# Side-chain swaps in a nanobody against a cupin domain

An aspartate sits on a strand of the target, in a site it shares with a tryptophan, a histidine, two leucines and several other charged side chains. The target is an (S)-ureidoglycine aminohydrolase cupin domain-containing protein from Mycobacteriales, and the binder was a 119-residue nanobody.

Target sequence: MTSTHPQPAPHQDSVVVPDVTLDHKALPDELVVDGSPTTAHQALSSLSGLTIGVWEHTQGTSRDVEADEVFFVVDGQGTLEFEDDSPAVDLRPGTLVRLHAGQRTVWTVRETLRKIYIS

Starting nanobody: QLQLVESGGGLVQAGGSLRLSCTASGRTYSMGWFRQGPGKEREFVALIIGSDGFTFYADSVKGRFTISRDNAKNTLYLQMNSLKSEDTAVYYCAANEEPDSNRLAYDYWGKGTRVTVSS

Here is the predicted structure of the unmutated complex.
Amino acid sequence: MTSTHPQPAPHQDSVVVPDVTLDHKALPDELVVDGSPTTAHQALSSLSGLTIGVWEHTQGTSRDVEADEVFFVVDGQGTLEFEDDSPAVDLRPGTLVRLHAGQRTVWTVRETLRKIYIS
Amino acid sequence: QLQLVESGGGLVQAGGSLRLSCTASGRTYSMGWFRQGPGKEREFVALIIGSDGFTFYADSVKGRFTISRDNAKNTLYLQMNSLKSEDTAVYYCAANEEPDSNRLAYDYWGKGTRVTVSS
Repeated sequence: MTSTHPQPAPHQDSVVVPDVTLDHKALPDELVVDGSPTTAHQALSSLSGLTIGVWEHTQGTSRDVEADEVFFVVDGQGTLEFEDDSPAVDLRPGTLVRLHAGQRTVWTVRETLRKIYIS
Repeated sequence: QLQLVESGGGLVQAGGSLRLSCTASGRTYSMGWFRQGPGKEREFVALIIGSDGFTFYADSVKGRFTISRDNAKNTLYLQMNSLKSEDTAVYYCAANEEPDSNRLAYDYWGKGTRVTVSS
């Protein structure tokens, strides 16, 4: 368990992303499609006006509306679906996705999903 | 702890206009308006995020409501035009201090301001 170390402060020059401890909260009921998922996030750094952060979603299914973002999955398993019937994306370690502002999404998480995001 | 205080609610005739305000006690990265009508679940109304001011609206209010933000005053606004009886609700301001990859989930909430639209 990596929680014996202080949680990294924002703007550190390096971070071991799996070791970051995150405080989860329940999603609002209107965002939950199935289960009782929780999410967490923390800003890690910034670059040229963009925020680099870590985000986590526990088992369950939720919906969202997206902004411009790139993300990279570091752990977990799930499926990202788009309401416009674009092809679904398999979420697993190594998955990299470019999200566009206005996309409506459904996140089905089967193993707690942790991603780095740049937005 | 970020504090959010809504104001500007009141009684208004159908077809009329009302402007809501929400003052935050500190800087925010994203803010949004939600509402809860009598006997209904809370629902998303509009959001504004980032320095670019990306906005997104629920379909039911698009074209009638305008969200805006004055970062110098830490104040969020909702201009509501062409009001309908269906817009009667308690309106809640919500905010995050840091970018969250879940755009419809918010860490901080105000206590709400009541809007009543009479026919």

All structures and outcomes here came from comparing computed models, and none was measured. Numbering runs sequentially along each chain, without an antibody scheme. Each variant was built on the best design so far, called the parent sequence, and judged against it.

## Histidine in place of Asn96, isoleucine in place of Asn102

With histidine in place of Asn96 and isoleucine in place of Asn102, the binder's affinity was predicted to fall. Neither this variant nor the start could be placed reliably on the target, so contacts offered no explanation. The start remained the parent sequence.

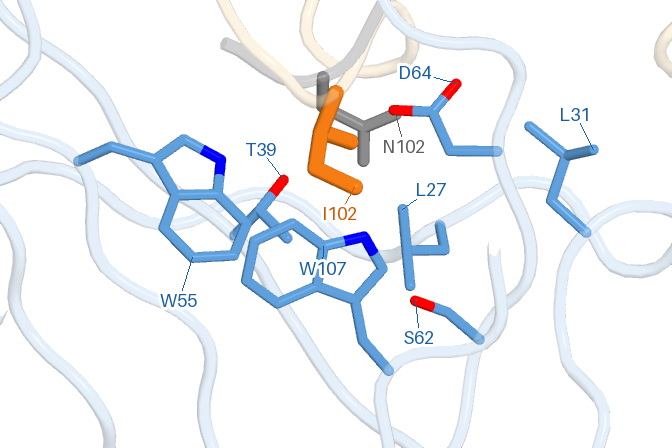
Isoleucine (orange) in place of Asn102 (gray), with target residues in blue, including Leu31, Trp55 and Asp64. These views use one predicted model apiece and draw its polar contacts as dashes; the discussion ignores those that don't recur across predictions.

## Glycine in place of Arg103, glutamate in place of Ala105

The form with glycine in place of Arg103 and glutamate in place of Ala105 was modelled to grip less tightly. Its position was again too uncertain to interpret, and the pair was dropped.

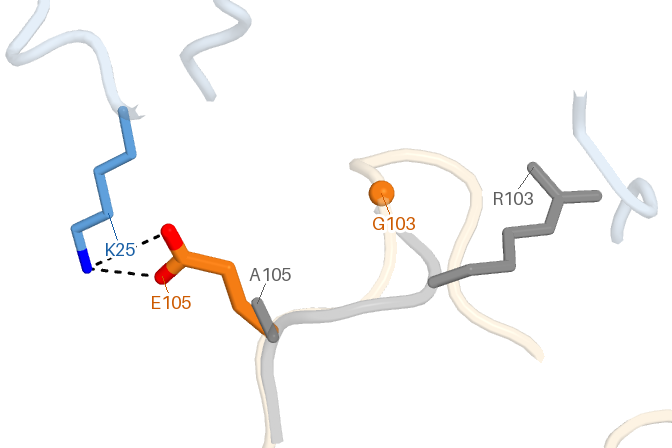
Glycine in place of Arg103 and glutamate in place of Ala105, with target Lys25 and the old binder laid onto the new pose.

## Serine in place of Asn102, glycine in place of Arg103

Against the parent sequence, the variant with serine in place of Asn102 and glycine in place of Arg103 ranked far higher for predicted binding, and both swaps were carried forward. The nanobody now took up a defined position. Its Ser102 hydrogen-bonded to target Asp64, while the backbone of Gly103 bonded to that aspartate and to the backbone of target Val65.

Small residues probably let the binder's loop lie close against this strand. Gly103 had not helped alongside Glu105, so either the serine mattered or the glutamate had masked a benefit.

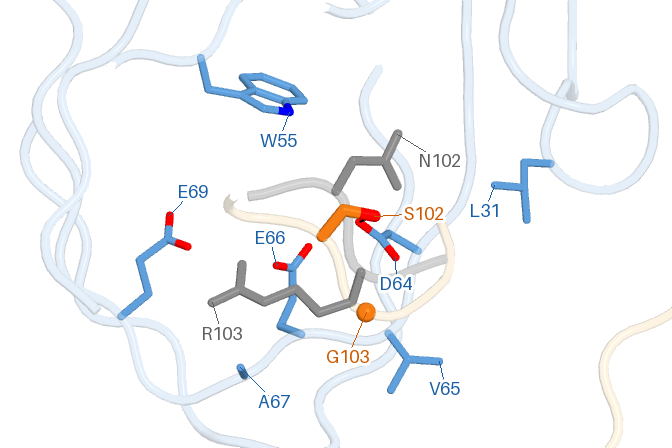
Serine in place of Asn102 and glycine in place of Arg103, with target Trp55, Asp64 and Val65.

## Aspartate in place of Phe54, valine in place of Leu104

When the binder carried aspartate in place of Phe54 and valine in place of Leu104, its predicted affinity fell sharply, and it no longer docked convincingly. Phe54 had rested against target Ala101 and Gly102, and Leu104 against target Leu31, Asp64 and Val65. Both swaps removed nonpolar surface, a plausible cause of the loss, and neither was kept.

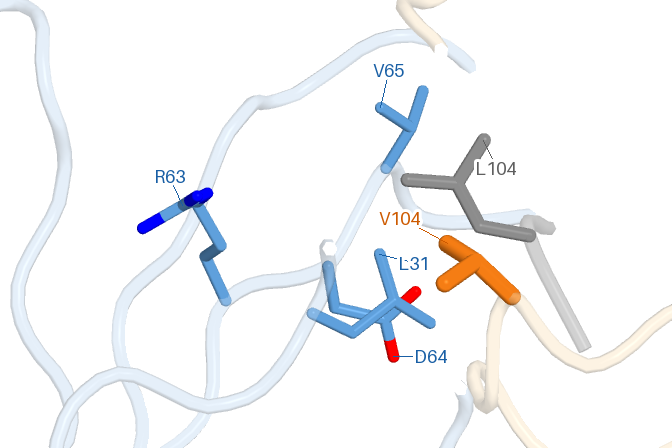
Valine in place of Leu104, with target Leu31, Asp64 and Val65.

## Tyrosine in place of Phe56, valine in place of Asp100

The form with tyrosine in place of Phe56 and valine in place of Asp100 was predicted to grip more tightly and became the parent sequence. Tyr56 preserved the ring's contacts with target Val65 and Arg104 and added a hydrogen bond to the arginine. Val100 lay against target His41, as the aspartate had.

The gain could have come from the new bond or from shedding a negative charge near an acidic site. It came even though binder Asp52 now approached the like charge of target Asp68.

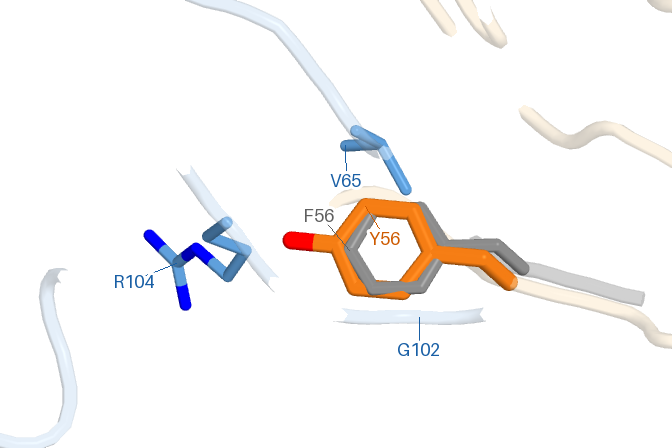
Tyrosine in place of Phe56, with target Val65, Gly102 and Arg104.

## Tryptophan in place of Glu98, threonine in place of Gly103

Benchmarked against the parent sequence, tryptophan in place of Glu98 with threonine in place of Gly103 ranked lower for computed binding and was set aside. Glu98 had only grazed the target, whereas the tryptophan lay on target Pro8, Ala9 and Pro10.

Thr103 touched target Val65, Glu66 and Ala67, but traded glycine's backbone bonds for a side-chain bond to the Val65 backbone. Binder Leu104 also lost its hold on target Asp64, and Tyr56 its packing against target Arg104. The added surface apparently did not repay those losses.

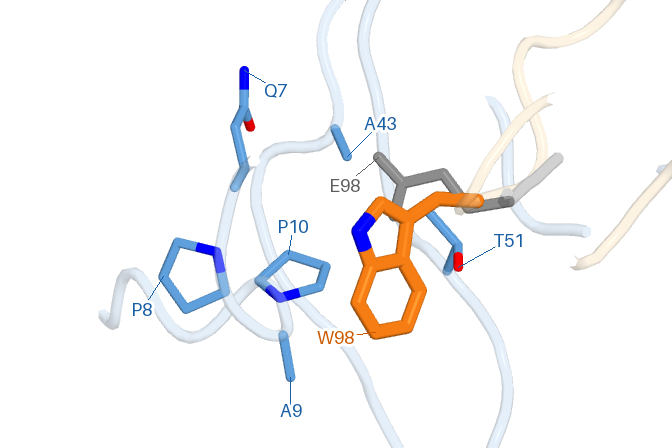
Tryptophan in place of Glu98, with target Pro8, Ala9 and Pro10.

## Phenylalanine in place of Tyr56, glutamine in place of Ala105

Given phenylalanine in place of Tyr56 and glutamine in place of Ala105, the binder's affinity was expected to rise, and this became the parent sequence. Ala105 had made no lasting contact, but the longer glutamine reached target Leu27 and hydrogen-bonded to target Thr39.

Phe56 gave up the hydrogen bond to target Arg104 while keeping its packing, and binder Asp59 formed a salt bridge with that arginine. The close approach of binder Asp52 to target Asp68 also disappeared. The tyrosine hydroxyl therefore looked dispensable, although neither swap was tested alone.

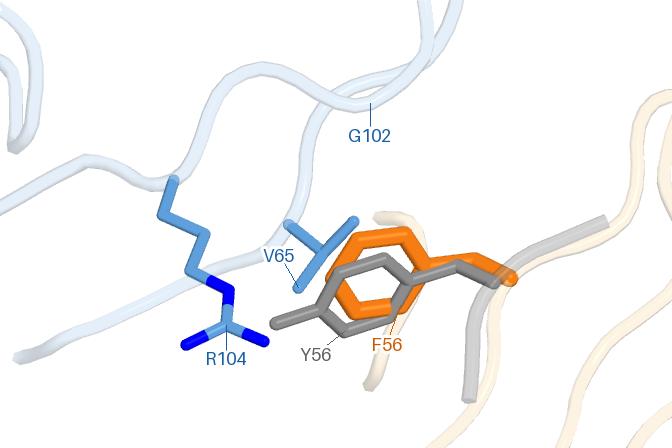
Phenylalanine in place of Tyr56, with target Val65, Gly102 and Arg104.

## Proline in place of Ser102, serine in place of Gly103

The form with proline in place of Ser102 and serine in place of Gly103 was modelled to hold far less tightly and was discarded. Proline pressed against target Trp55 and Asp64 but could not supply serine's hydrogen bond to the aspartate.

Ser103 bonded to target Asp64, Val65 and Ala67, and binder Ser101 gained a backbone bond to target Trp55, so the contacts hardly explained so large a drop. Reduced loop flexibility may have contributed.

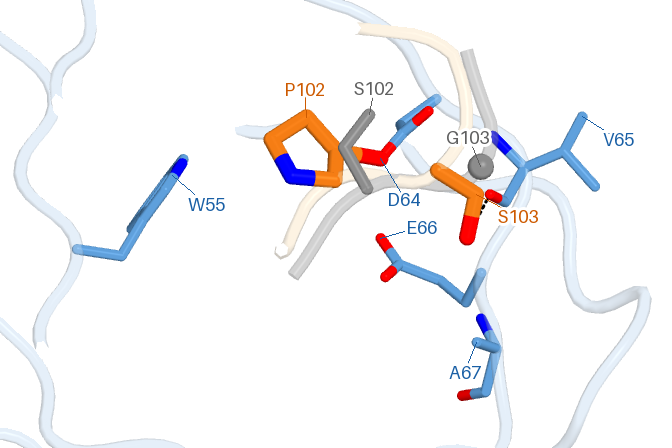
Proline in place of Ser102 and serine in place of Gly103, with target Trp55, Asp64, Val65 and Ala67.

## Histidine in place of both Val100 and Ser102

Compared with the parent sequence, the variant with histidine in place of both Val100 and Ser102 ranked far lower for predicted binding and was not kept. Val100 had touched target His41, and Ser102 had bonded to target Asp64, but now no dependable arrangement emerged. Two rings may have been too bulky for this stretch of loop.

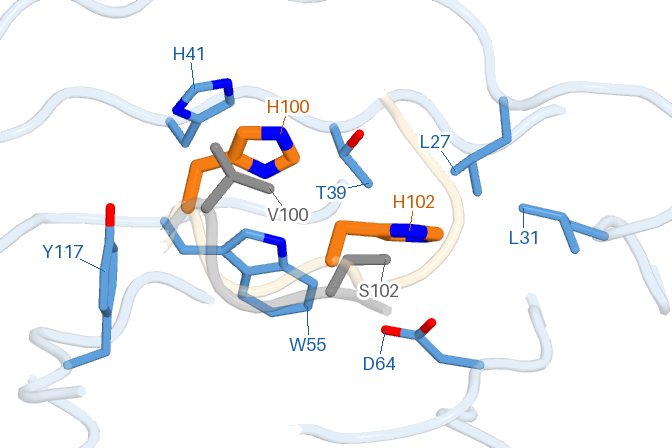
Histidine in place of Val100 and Ser102, with target His41, Trp55 and Asp64.

## Tyrosine in place of Ser102, histidine in place of Asp107

With tyrosine in place of Ser102 and histidine in place of Asp107, computed affinity fell steeply, and the parent sequence stood. The binder's placement became uncertain. Besides removing the serine that bonded to target Asp64, the pair removed a carboxylate that had formed a salt bridge with target Lys25 and a hydrogen bond with target His41. Either loss could have been responsible.

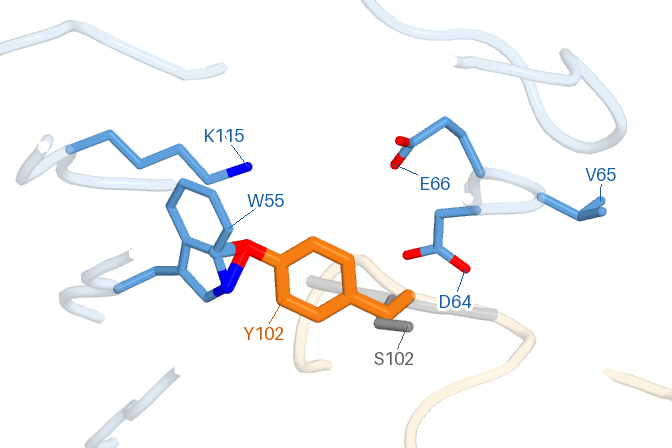
Tyrosine in place of Ser102, with target Trp55, Asp64 and Lys115.

## Glutamine in place of Tyr29, tyrosine in place of Gly103

The form with glutamine in place of Tyr29 and tyrosine in place of Gly103 was predicted to grip less tightly and was dropped. Tyr29 had merely brushed target Ser119, and glutamine found no steady partner.

Tyr103 kept the backbone bond to target Val65 and spread over target Val65, Glu66, Ala67 and Ala101. However, binder residues 103 and 104 both lost their backbone bonds to target Asp64, and binder Ile49 left target Ala67. The ring seemed to fit at the cost of shifting the loop.

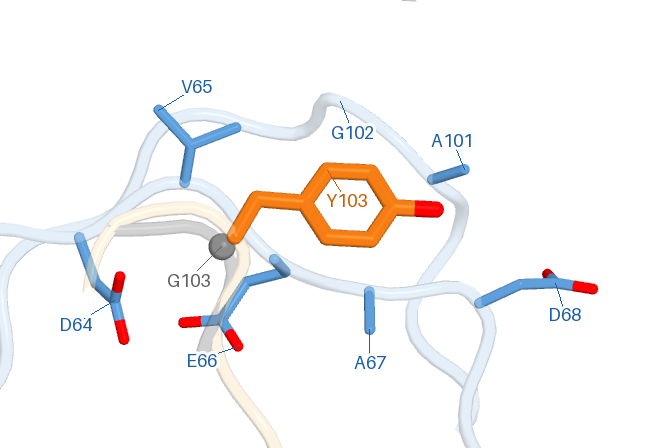
Tyrosine in place of Gly103, with target Asp64, Val65, Glu66, Ala67 and Ala101.

## Arginine in place of Ser102, alanine in place of Asp107

Set against the parent sequence, arginine in place of Ser102 with alanine in place of Asp107 ranked far lower for modelled binding and went no further. No trustworthy complex emerged. Arginine might have complemented target Asp64 in charge, but was perhaps too long for serine's space, and alanine could not replace the aspartate's bonds to target Lys25 and His41.

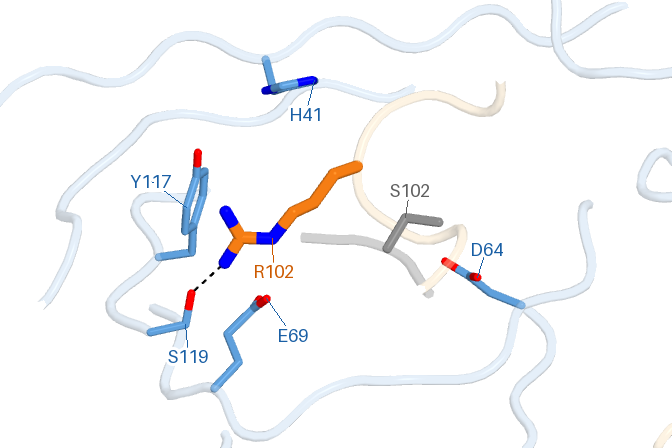
Arginine in place of Ser102, with target Asp64, Glu69 and Tyr117.

## Tryptophan in place of Val100, phenylalanine in place of Leu104

When the binder carried tryptophan in place of Val100 and phenylalanine in place of Leu104, its expected affinity fell greatly, and neither swap was kept. The model no longer settled on a binding mode. Valine had fitted against target His41 and leucine against target Leu31, Asp64 and Val65, so larger rings may have crowded either spot.

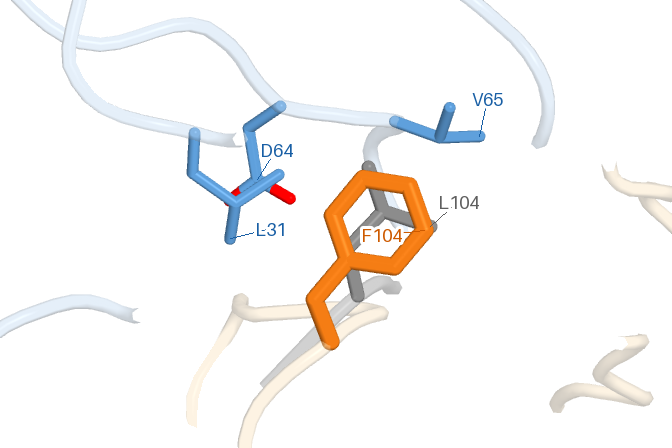
Phenylalanine in place of Leu104, with target Leu31, Asp64 and Val65.

## Aspartate in place of both Val100 and Leu104

The form with aspartate in place of both Val100 and Leu104 was computed to grip far less tightly, lacked a reliable position and was rejected. Asp100 had sat against target His41 in an earlier parent sequence, which cast more suspicion on Asp104. That swap would have replaced nonpolar packing with a negative charge beside target Asp64.

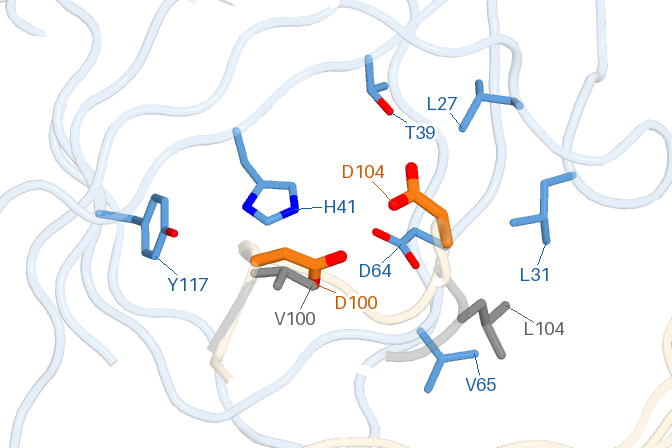
Aspartate in place of Val100 and Leu104, with target Leu31, His41 and Asp64.

## Threonine in place of Pro99, glycine in place of Ser102

Relative to the parent sequence, threonine in place of Pro99 with glycine in place of Ser102 ranked far lower for predicted binding and was not retained. Its docking was unclear. Pro99 had nestled against target Thr51 and Ser119, with a backbone bond to target Tyr117. Both swaps probably loosened the loop, and glycine had no hydroxyl to offer target Asp64.

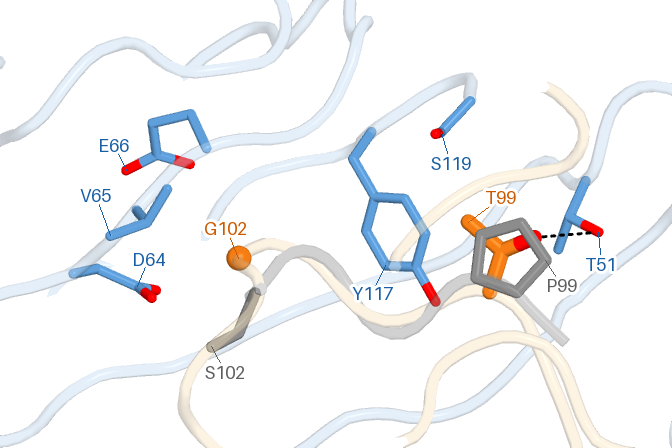
Threonine in place of Pro99 and glycine in place of Ser102, with target Thr51, Asp64, Tyr117 and Ser119.

## Tyrosine in place of Phe54, phenylalanine in place of Leu104

With tyrosine in place of Phe54 and phenylalanine in place of Leu104, affinity was predicted to fall, leaving the parent sequence unchanged. Both rings kept their predecessors' packing partners, but Phe104 lacked the backbone bond to target Asp64. Binder Asp59 lost its salt bridge to target Arg104, and binder Asp52 again neared target Asp68.

Since Phe104 allowed a defined complex here, Trp100 probably contributed to the larger drop when those two were paired.

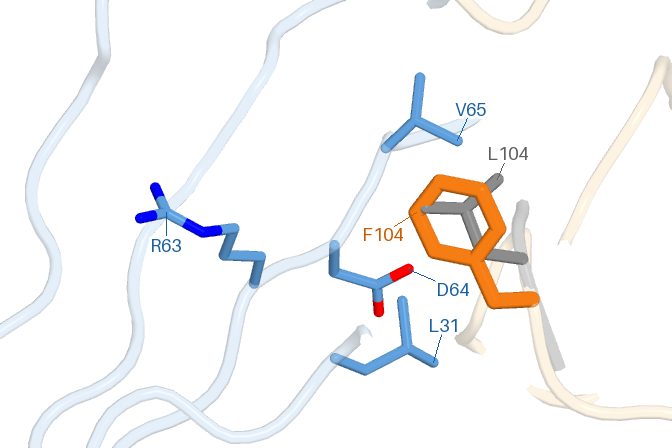
Phenylalanine in place of Leu104, with target Leu31, Arg63, Asp64 and Val65.

## The overall best and what the target favored

The best design was the variant that restored Phe56 and introduced Gln105. It differed from the start by Val100, Ser102, Gly103 and Gln105 and ranked far higher for predicted binding, with an interface modelled at moderate confidence.

Final nanobody: QLQLVESGGGLVQAGGSLRLSCTASGRTYSMGWFRQGPGKEREFVALIIGSDGFTFYADSVKGRFTISRDNAKNTLYLQMNSLKSEDTAVYYCAANEEPVSSGLQYDYWGKGTRVTVSS

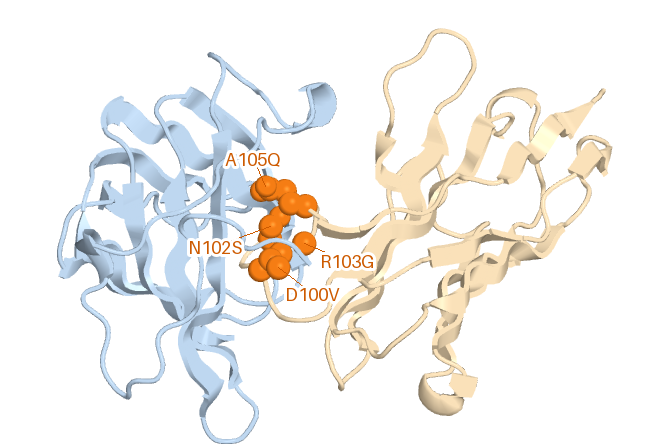
The whole final complex, with the target pale blue, the binder pale orange and side chains that differ from the start as orange spheres.

The predictions favored a binder loop held close against target Asp64 and Val65, with a small hydroxyl side chain at 102, glycine at 103 and leucine at 104. On one side, binder Pro99 and Val100 supplied compact packing, and Ser101 hydrogen-bonded to target Glu69 and Lys115. On the other, an amide at 105 reached target Thr39, and a carboxylate at 107 engaged target Lys25 and His41. Outside the loop, the favored binder had aromatic rings at 54 and 56, with salt bridges from its Asp59 to target Arg104 and its Arg42 to target Glu30.

Because swaps came in pairs, these individual preferences remained inferences. The predictions went against rings at binder position 100, replacing Ser102, adding a side chain at 103, and making 104 shorter, aromatic or acidic. Variants that gave up Phe54, Pro99 or Asp107 also ranked lower, as did those that gained packing while losing hydrogen bonds to target Asp64.